# Substitutions in a minibinder against ribosomal protein uL10

The target is large ribosomal subunit protein uL10 from Alphaproteobacteria.

Target sequence: MRREEKSDLISALQSSLKDANGVFVVENHGLTVKELEGLRNELRPLVSVFKVVKNRLMKLALKDTNFEPVSEMMKRPTAVAVATDGLAVTKVLAKFAEEHPNLTIIGGKMDADVLDKDGIVQLSKLPSLLEIRGTIARILVEPASRLARVSAEYGKKN

Starting binder: RKLLRKQLREQLRELIEANKEYNEAKENYEEVAKEFGEELERNEKNGLTRKELKKLKKLAKKMKKEAKKFIEKALKLMKKKEKYEKLLKKMKQ

Here is the predicted structure of the unmutated complex.
């Protein structure tokens, strides 16, 4: 890659990082072209960048940004996702990695929080509003319901 | 636009914290619910004595206490999630 092309890439990455709320690092260990394009299609509305970048160039782009700690995650050839919706990206990446062992989540950073693989997976499990409402409705009545059932079983015998 | 970005970052951090609190409260509630189920199962074959009924009533009362805490965290999480999603929608317009 020519010096001018490297500088243009770094500048473009820095511009994308300025508007990002998350950066995520993954490794591709043999995904098919179809699998990778499926992932790109799901990520497209959620990221400004998703591509393989030489680690040295990406580390230069991360320098002096809020996402500089992500540089420590880049030991192997990796793909980087620069997210405009980091929470949505965690859900896509966690689901895809579960279904495709050839994609490995290395880690990332969301604003103030540096996240390892387990952190990204846990954040991907943030419940929907509907799930939270259902949980509230269930646990409001569950203790009394269990007590009523037990009292009825006791009364039947006695 | 720059102000919206700052608000979005702040709301994201609050959402992550509320999610941690929600999951902690969930685990605490589920632990007591598990104790109740195990105690009931232990006594299933022999029927319930008055002493065992009293113990199960105590566990149910503890479940109610933990349920109240869990509901409080769940409501907080809903508010943070709604606010984050509203800000994100504004950013994408």
């Amino acid at each position: 890659m020519r010096r001018e092309e490297k500088s243009d890439l770094i500048s473009a990455l820095q511009s994308s990082l300025k508007d990002a709320n998350g950066v995520f690092v993954v490794e591709n260990h043999g995904l098919t072209v179809k699998e990778l394009e499926g992932l790109r299609n799901e990520l497209r509305p959620l990221v400004s960048v998703f591509k393989v970048v030489k680690n040295r160039l990406m580390k230069l782009a991360l320098k002096d940004t809020n996402f500089e700690p992500v540089s420590e995650m880049m030991k192997r050839p990796t793909a980087v996702a620069v997210a405009t919706d980091g929470l949505a990206v965690t859900k896509v990446l966690a689901k895809f990695a579960e279904e495709h062992p050839n994609l490995t989540i290395i880690g990332g950073k969301m604003d103030a929080d540096v996240l390892d693989k387990d952190g990204i997976v846990q954040l991907s499990k943030l419940p929907s509003l509907l799930e939270i409402r259902g949980t509230i409705a269930r646990i409001l009545v569950e203790p009394a319901s269990r007590l009523a059932r037990v009292s009825a079983e006791y009364g039947k015998k006695n | 636009r720059k102000l919206l970005r700052k608000q979005l970052r702040e709301q994201l951090r609050e959402l992550i914290e509320a999610n941690k609190e929600y999951n902690e409260a969930k685990e605490n509630y589920e632990e007591v619910a598990k104790e109740f189920g195990e105690e009931l199962e232990r006594n299933e074959k022999n029927g319930l004595t008055r002493k065992e009924l009293k113990k199960l009533k105590k566990l149910a009362k503890k479940m109610k206490k933990e349920a109240k805490k869990f509901i409080e965290k769940a409501l907080k999480l809903m508010k943070k999630k709604e606010k984050y999603e509203k800000l994100l929608k504004k950013m994408k317009q």

All structures and outcomes here come from computation, with nothing measured experimentally.

## 1. M63L/E82K

What do these substitutions in the binder's second helix do?

Result: Predicted affinity falls, so the starting design remains the incumbent. Binder M63 lies against target P143 and R146, whereas leucine reaches only P143. Reversing the charge at binder position 82 removes a salt bridge to target R133. Either loss could be responsible.

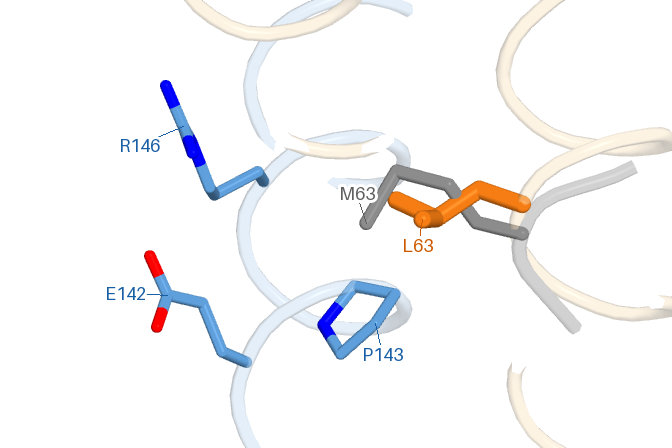
M63L near target E142, P143 and R146, with the old side chain gray, the new one orange and target residues blue. Each close-up shows one of several predicted models, with close polar atoms joined by dashes; the text goes by what most predictions agree on, which may be fewer bonds.

## 2. G47K/K81L

What if the binder's loop gains a lysine and its second helix loses one?

Result: Predicted affinity holds about level. Binder K47 meets target K157, which glycine only brushes, while L81 keeps target L129 but leaves S128. The incumbent stays.

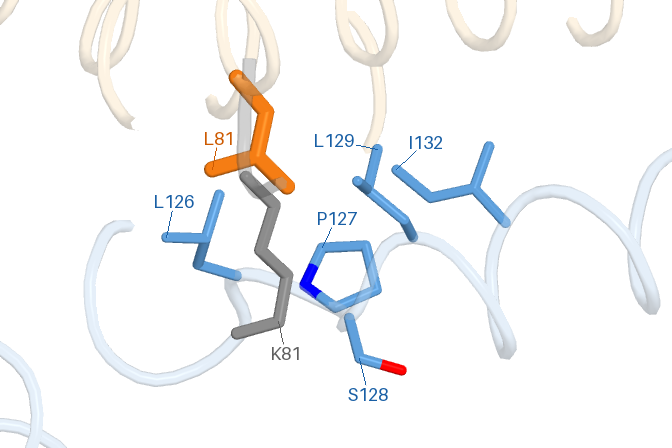
K81L beside target L126, S128 and L129.

## 3. M78I/K92Y

How do isoleucine and tyrosine fare in the second helix?

Result: The prediction is roughly a tie, and neither is kept. Binder I78 retains methionine's contacts with target L129 and I132 but loses R133. Position 92, previously unengaged, now touches target N21 and hydrogen-bonds to target D111. Gain and loss may cancel.

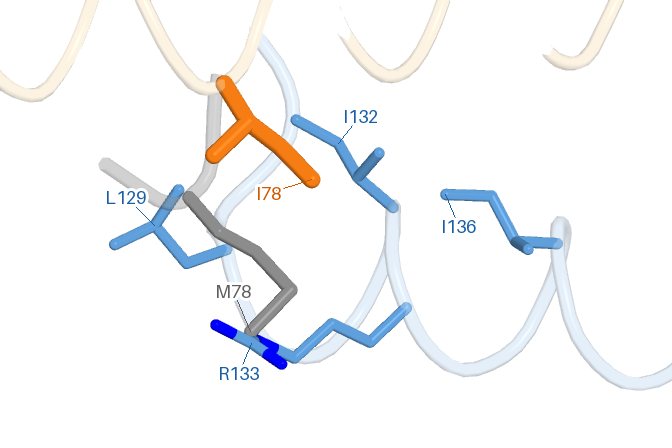
M78I among target L129, I132 and R133.

## 4. R5G/L75M

What follows from glycine in the first helix and methionine in the second?

Result: Predicted affinity hardly moves, leaving the incumbent in place. Glycine gives up binder R5's hydrogen bond to the backbone of target D19, and M75 loses leucine's contact with target I136. These contacts may be dispensable, or offset by new ones with target D113 and Q122.

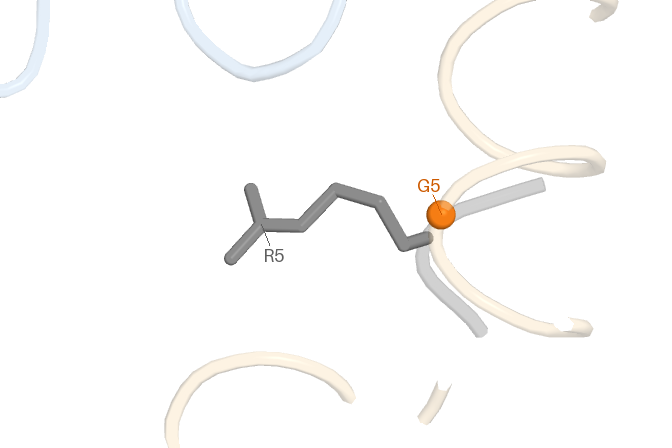
R5G, with the old binder superimposed on the new pose and no target residue near enough to draw.

## 5. M78E/K92N

What happens with an acid at binder position 78 and an amide at 92?

Result: The mutant draws about even in the prediction and is set aside. E78 trades methionine's hydrophobic contacts with target L129 and I132 for a salt bridge to target R133, which may compensate. Neither lysine nor asparagine at 92 engages the target consistently here.

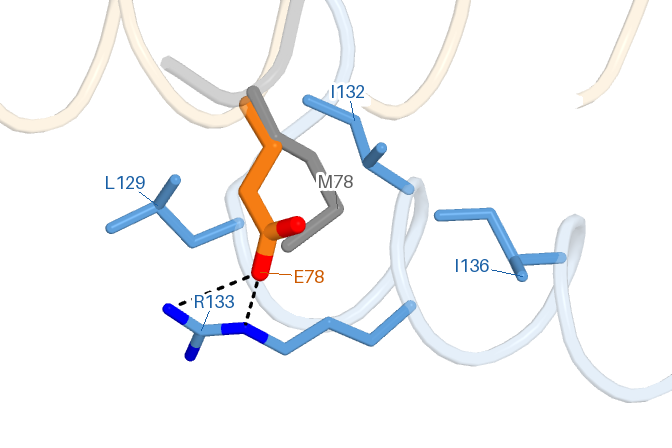
M78E near target L129, I132 and R133.

## 6. I16L/A74G

Does moving a branch at binder position 16 and removing a methyl at 74 matter?

Result: Predicted affinity decreases. L16 touches target L123 just as isoleucine does, but G74 loses alanine's contact with target I136. Binder F36 and L53 also leave target V150. Glycine may loosen the helix, though its effect is not isolated.

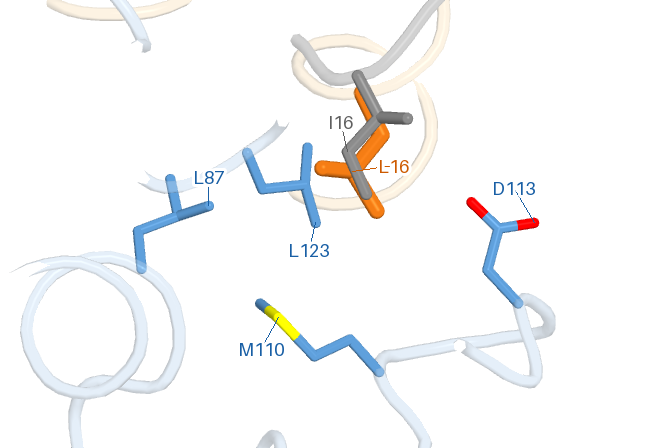
I16L with target L87, M110, D113 and L123.

## 7. R5I/E85R

What if arginine leaves binder position 5 and appears at 85?

Result: Predicted affinity is essentially unchanged, and the incumbent stands. I5 loses arginine's hold on target D19. Binder E85 only grazes target L129, and R85 finds no lasting partner, so both positions look peripheral.

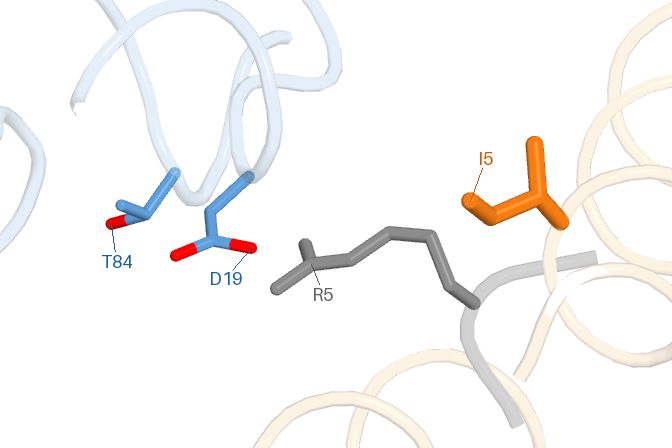
R5I near target D19 and T84.

## 8. L12Y/L88F

How do aromatic rings compare with these two binder leucines?

Result: Predicted affinity rises, and L12Y/L88F becomes the incumbent. Y12 keeps leucine's contact with target M110, exchanges target L87 for D111, and hydrogen-bonds to target D113. F88 rests against target D85, which leucine only skims. The larger rings plausibly fill this partly polar patch better, but their contributions cannot be separated.

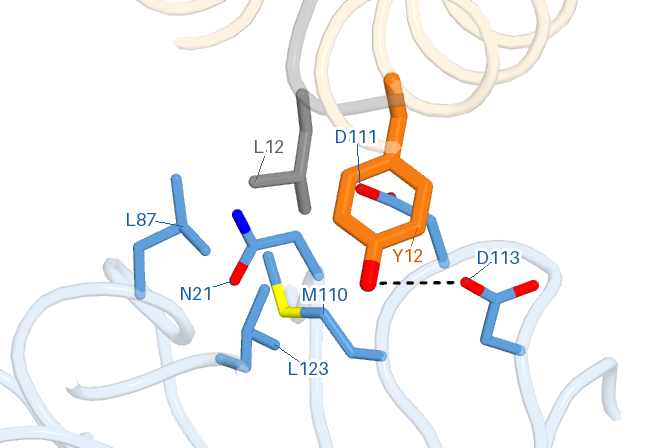
L12Y among target L87, M110, D111 and D113.

## 9. R5Y/K81E

What do a ring at binder position 5 and a charge reversal at 81 bring?

Result: This mutant comes out behind in the prediction. Y5 loses the hydrogen bond that R5 now makes to the backbone of target K18. E81 keeps target L126 and L129 but drops S128. Since earlier replacements of R5 are tolerated, K81E is the likelier cause, though the incumbent has since changed.

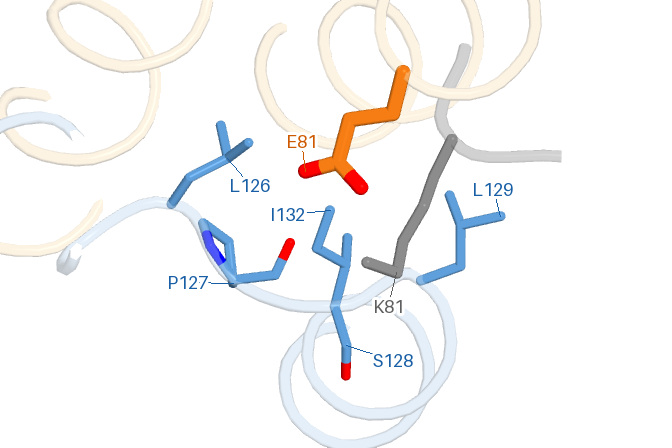
K81E beside target L126, S128 and L129.

## 10. K64R/Y84Q

How does the second helix respond to arginine and glutamine?

Result: Predicted affinity falls. R64 preserves the charge but little of lysine's contact with target P143. Q84 loses tyrosine's contact with target L87, a hydrophobic side chain that probably suits a ring better than an amide.

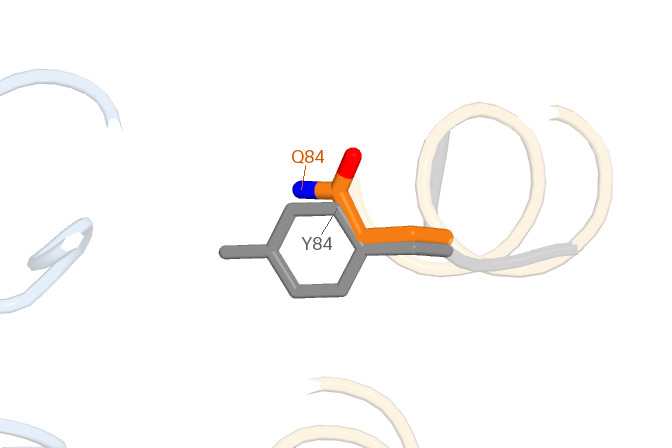
Y84Q, with the old binder overlaid on the new pose and no target residue within drawing range.

## 11. Y12F/M63N

What if binder position 12 sheds its hydroxyl while 63 turns polar?

Result: The pair decreases predicted affinity. F12 loses the hydrogen bond to target D113, although it adds contacts with target L87 and L123. The short N63 scarcely reaches target P143, whereas methionine spans target E142, P143 and R146. As in mutant 1, methionine's reach may matter, but so may the missing hydroxyl.

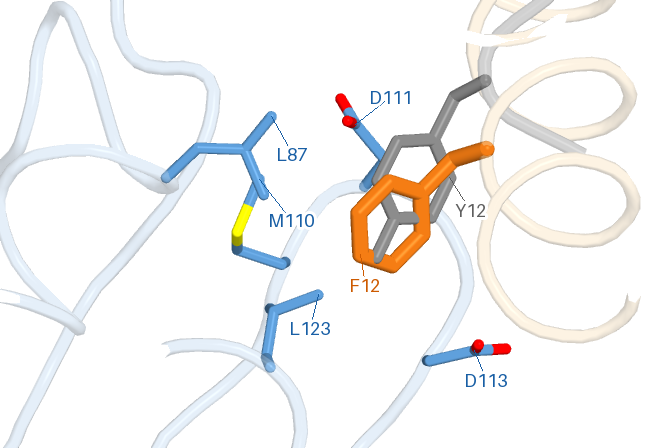
Y12F among target L87, M110, D113 and L123.

## 12. R13I/A74Y

What comes of isoleucine at binder position 13 and tyrosine at 74?

Result: Predicted affinity falls sharply. The complex cannot be modelled reliably, so the new contacts are unknown. In the incumbent, R13 forms a salt bridge with target D113 and A74 sits against target I136. Isoleucine cannot make that bridge, and tyrosine may be too bulky for alanine's space.

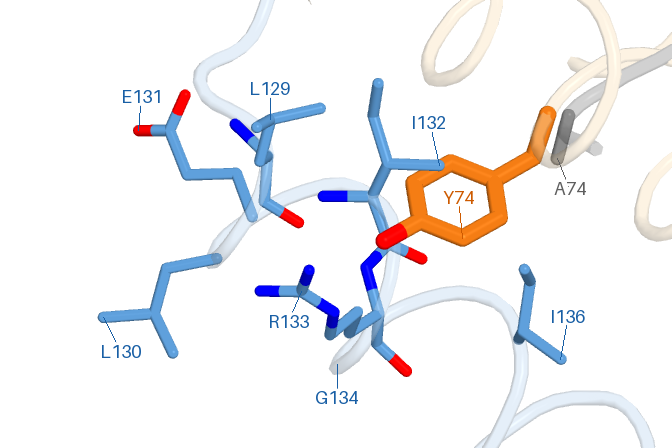
A74Y, with the mutant placed on the incumbent's pose near target I132, R133 and I136.

## 13. A33I/E82Q

What do added bulk at binder position 33 and a neutral residue at 82 change?

Result: Predicted affinity stays much the same, and neither is adopted. I33 touches target E142 but lacks alanine's backbone hydrogen bond to target R146. Q82 touches target L129 as glutamate does, suggesting that the negative charge is not essential.

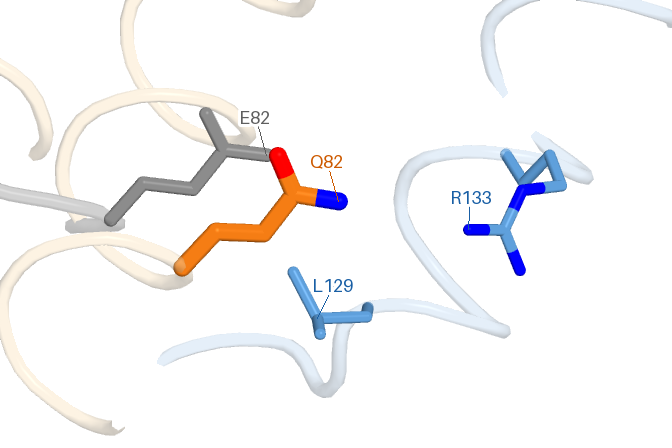
E82Q beside target L129 and R133.

## 14. Y12N/Y22M

What is the effect of replacing two tyrosines in the first helix?

Result: The prediction puts this mutant behind. Binder M22 preserves the contact with target P127, but N12 only grazes target M110, D111 and D113, all of which tyrosine engages. Lost reach at position 12 is a plausible explanation.

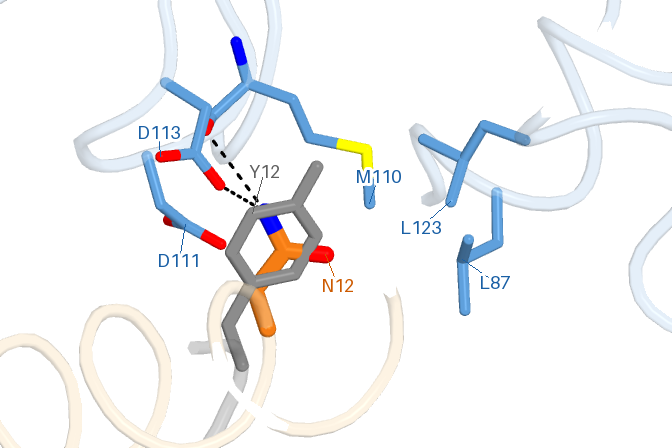
Y12N near target M110, D111 and D113.

## 15. R5F/K57V

How do hydrophobic residues fare in place of two basic ones?

Result: Predicted affinity decreases. Binder F5 loses the hydrogen bond to the backbone of target K18. V57 loses lysine's contact with target L147, perhaps because that contact needs a long hydrocarbon stem.

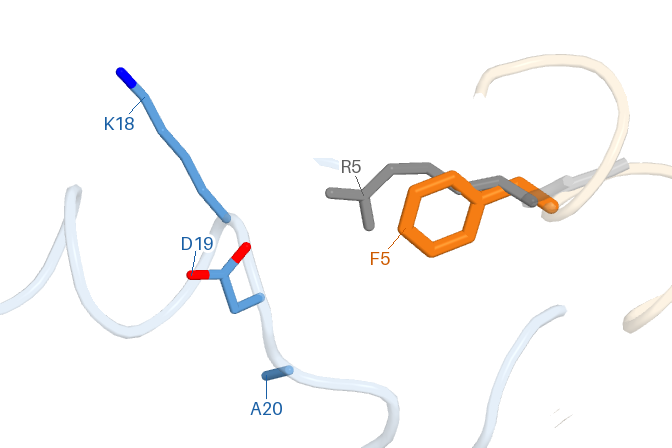
R5F beside target K18, D19 and A20.

## 16. R9H/L53F

What happens with histidine at binder position 9 and phenylalanine at 53?

Result: Predicted affinity increases, and both join L12Y/L88F in the incumbent. R9 has no consistent partner in the previous incumbent, whereas H9 lies against target D111 and hydrogen-bonds to it. F53 keeps leucine's contacts with target V150 and Y154 and adds S151. The polar ring, the broader hydrophobic face or both could explain the gain.

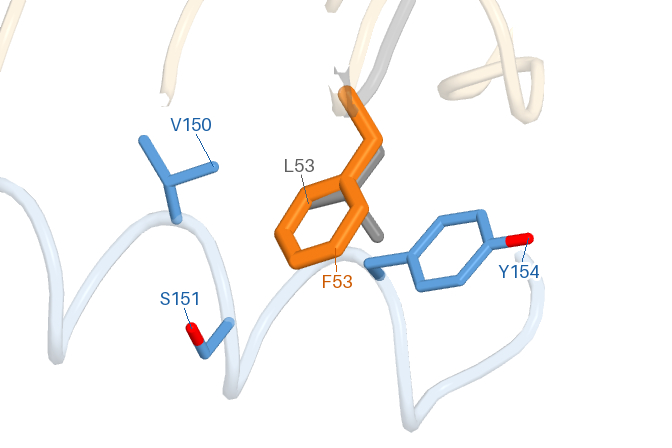
L53F against target V150, S151 and Y154.

## 17. L48F/K64H

What do rings do at binder positions 48, in the loop, and 64, in the second helix?

Result: Predicted affinity shows little change, so the incumbent stays. F48 adds target E153 to leucine's contact with target Y154, while H64 largely withdraws from target P143. The effects may offset each other.

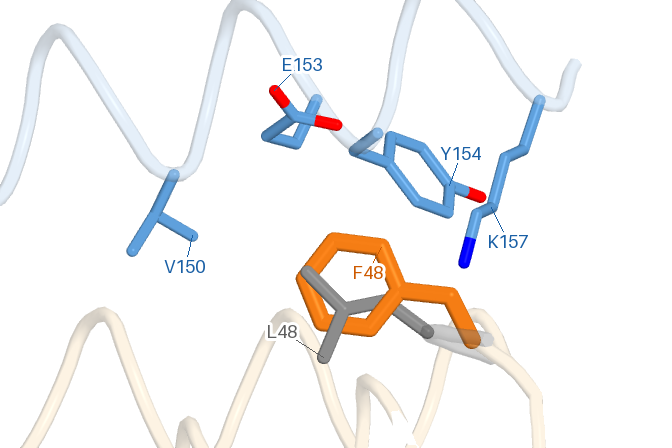
L48F near target V150, E153 and Y154.

## What the predictions favor

The best design carries R9H/L12Y/L53F/L88F and comes out far ahead of the start in the prediction, with a confidently modelled interface.

Final binder: RKLLRKQLHEQYRELIEANKEYNEAKENYEEVAKEFGEELERNEKNGLTRKEFKKLKKLAKKMKKEAKKFIEKALKLMKKKEKYEKLFKKMKQ

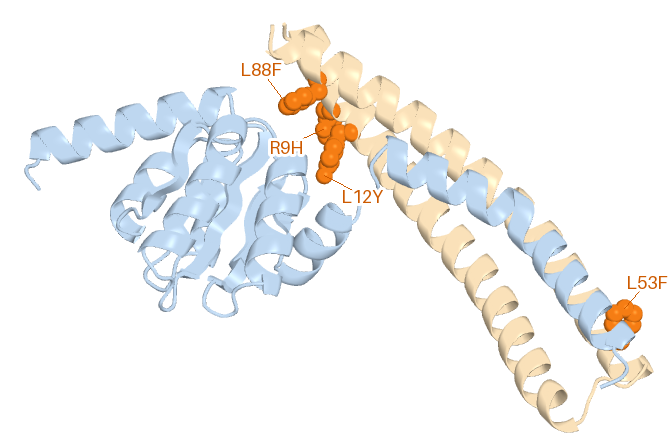
The final complex, with the target pale blue, the binder pale orange and substituted side chains as orange spheres.

Much of the modelled interface follows the target's helix from L129 to Y154. Binder Y29, F70, I71, A74, L77 and M78 cover the stretch from target L129 to L140, M63 meets target P143 and R146, and F36 and F53 meet target V150. These sites mostly hold hydrophobic side chains, though several are untested and position 78 also accepts glutamate.

At the target's acidic D111 and D113, the predictions favor hydrogen-bond donors and a positive charge: binder H9, Y12 and R13. They also favor rings at binder positions 53, 84 and 88, long side chains at 57 and 63, and alanine at 74. Every mutant pairs two substitutions, so these individual preferences are inferences.

The predictions argue against glycine or a large ring at binder position 74, shorter side chains at 12, 57, 63 or 84, and charge reversals at 81 or 82. Extra contacts at positions 47, 48 and 92 bring no net predicted gain in the pairs tried.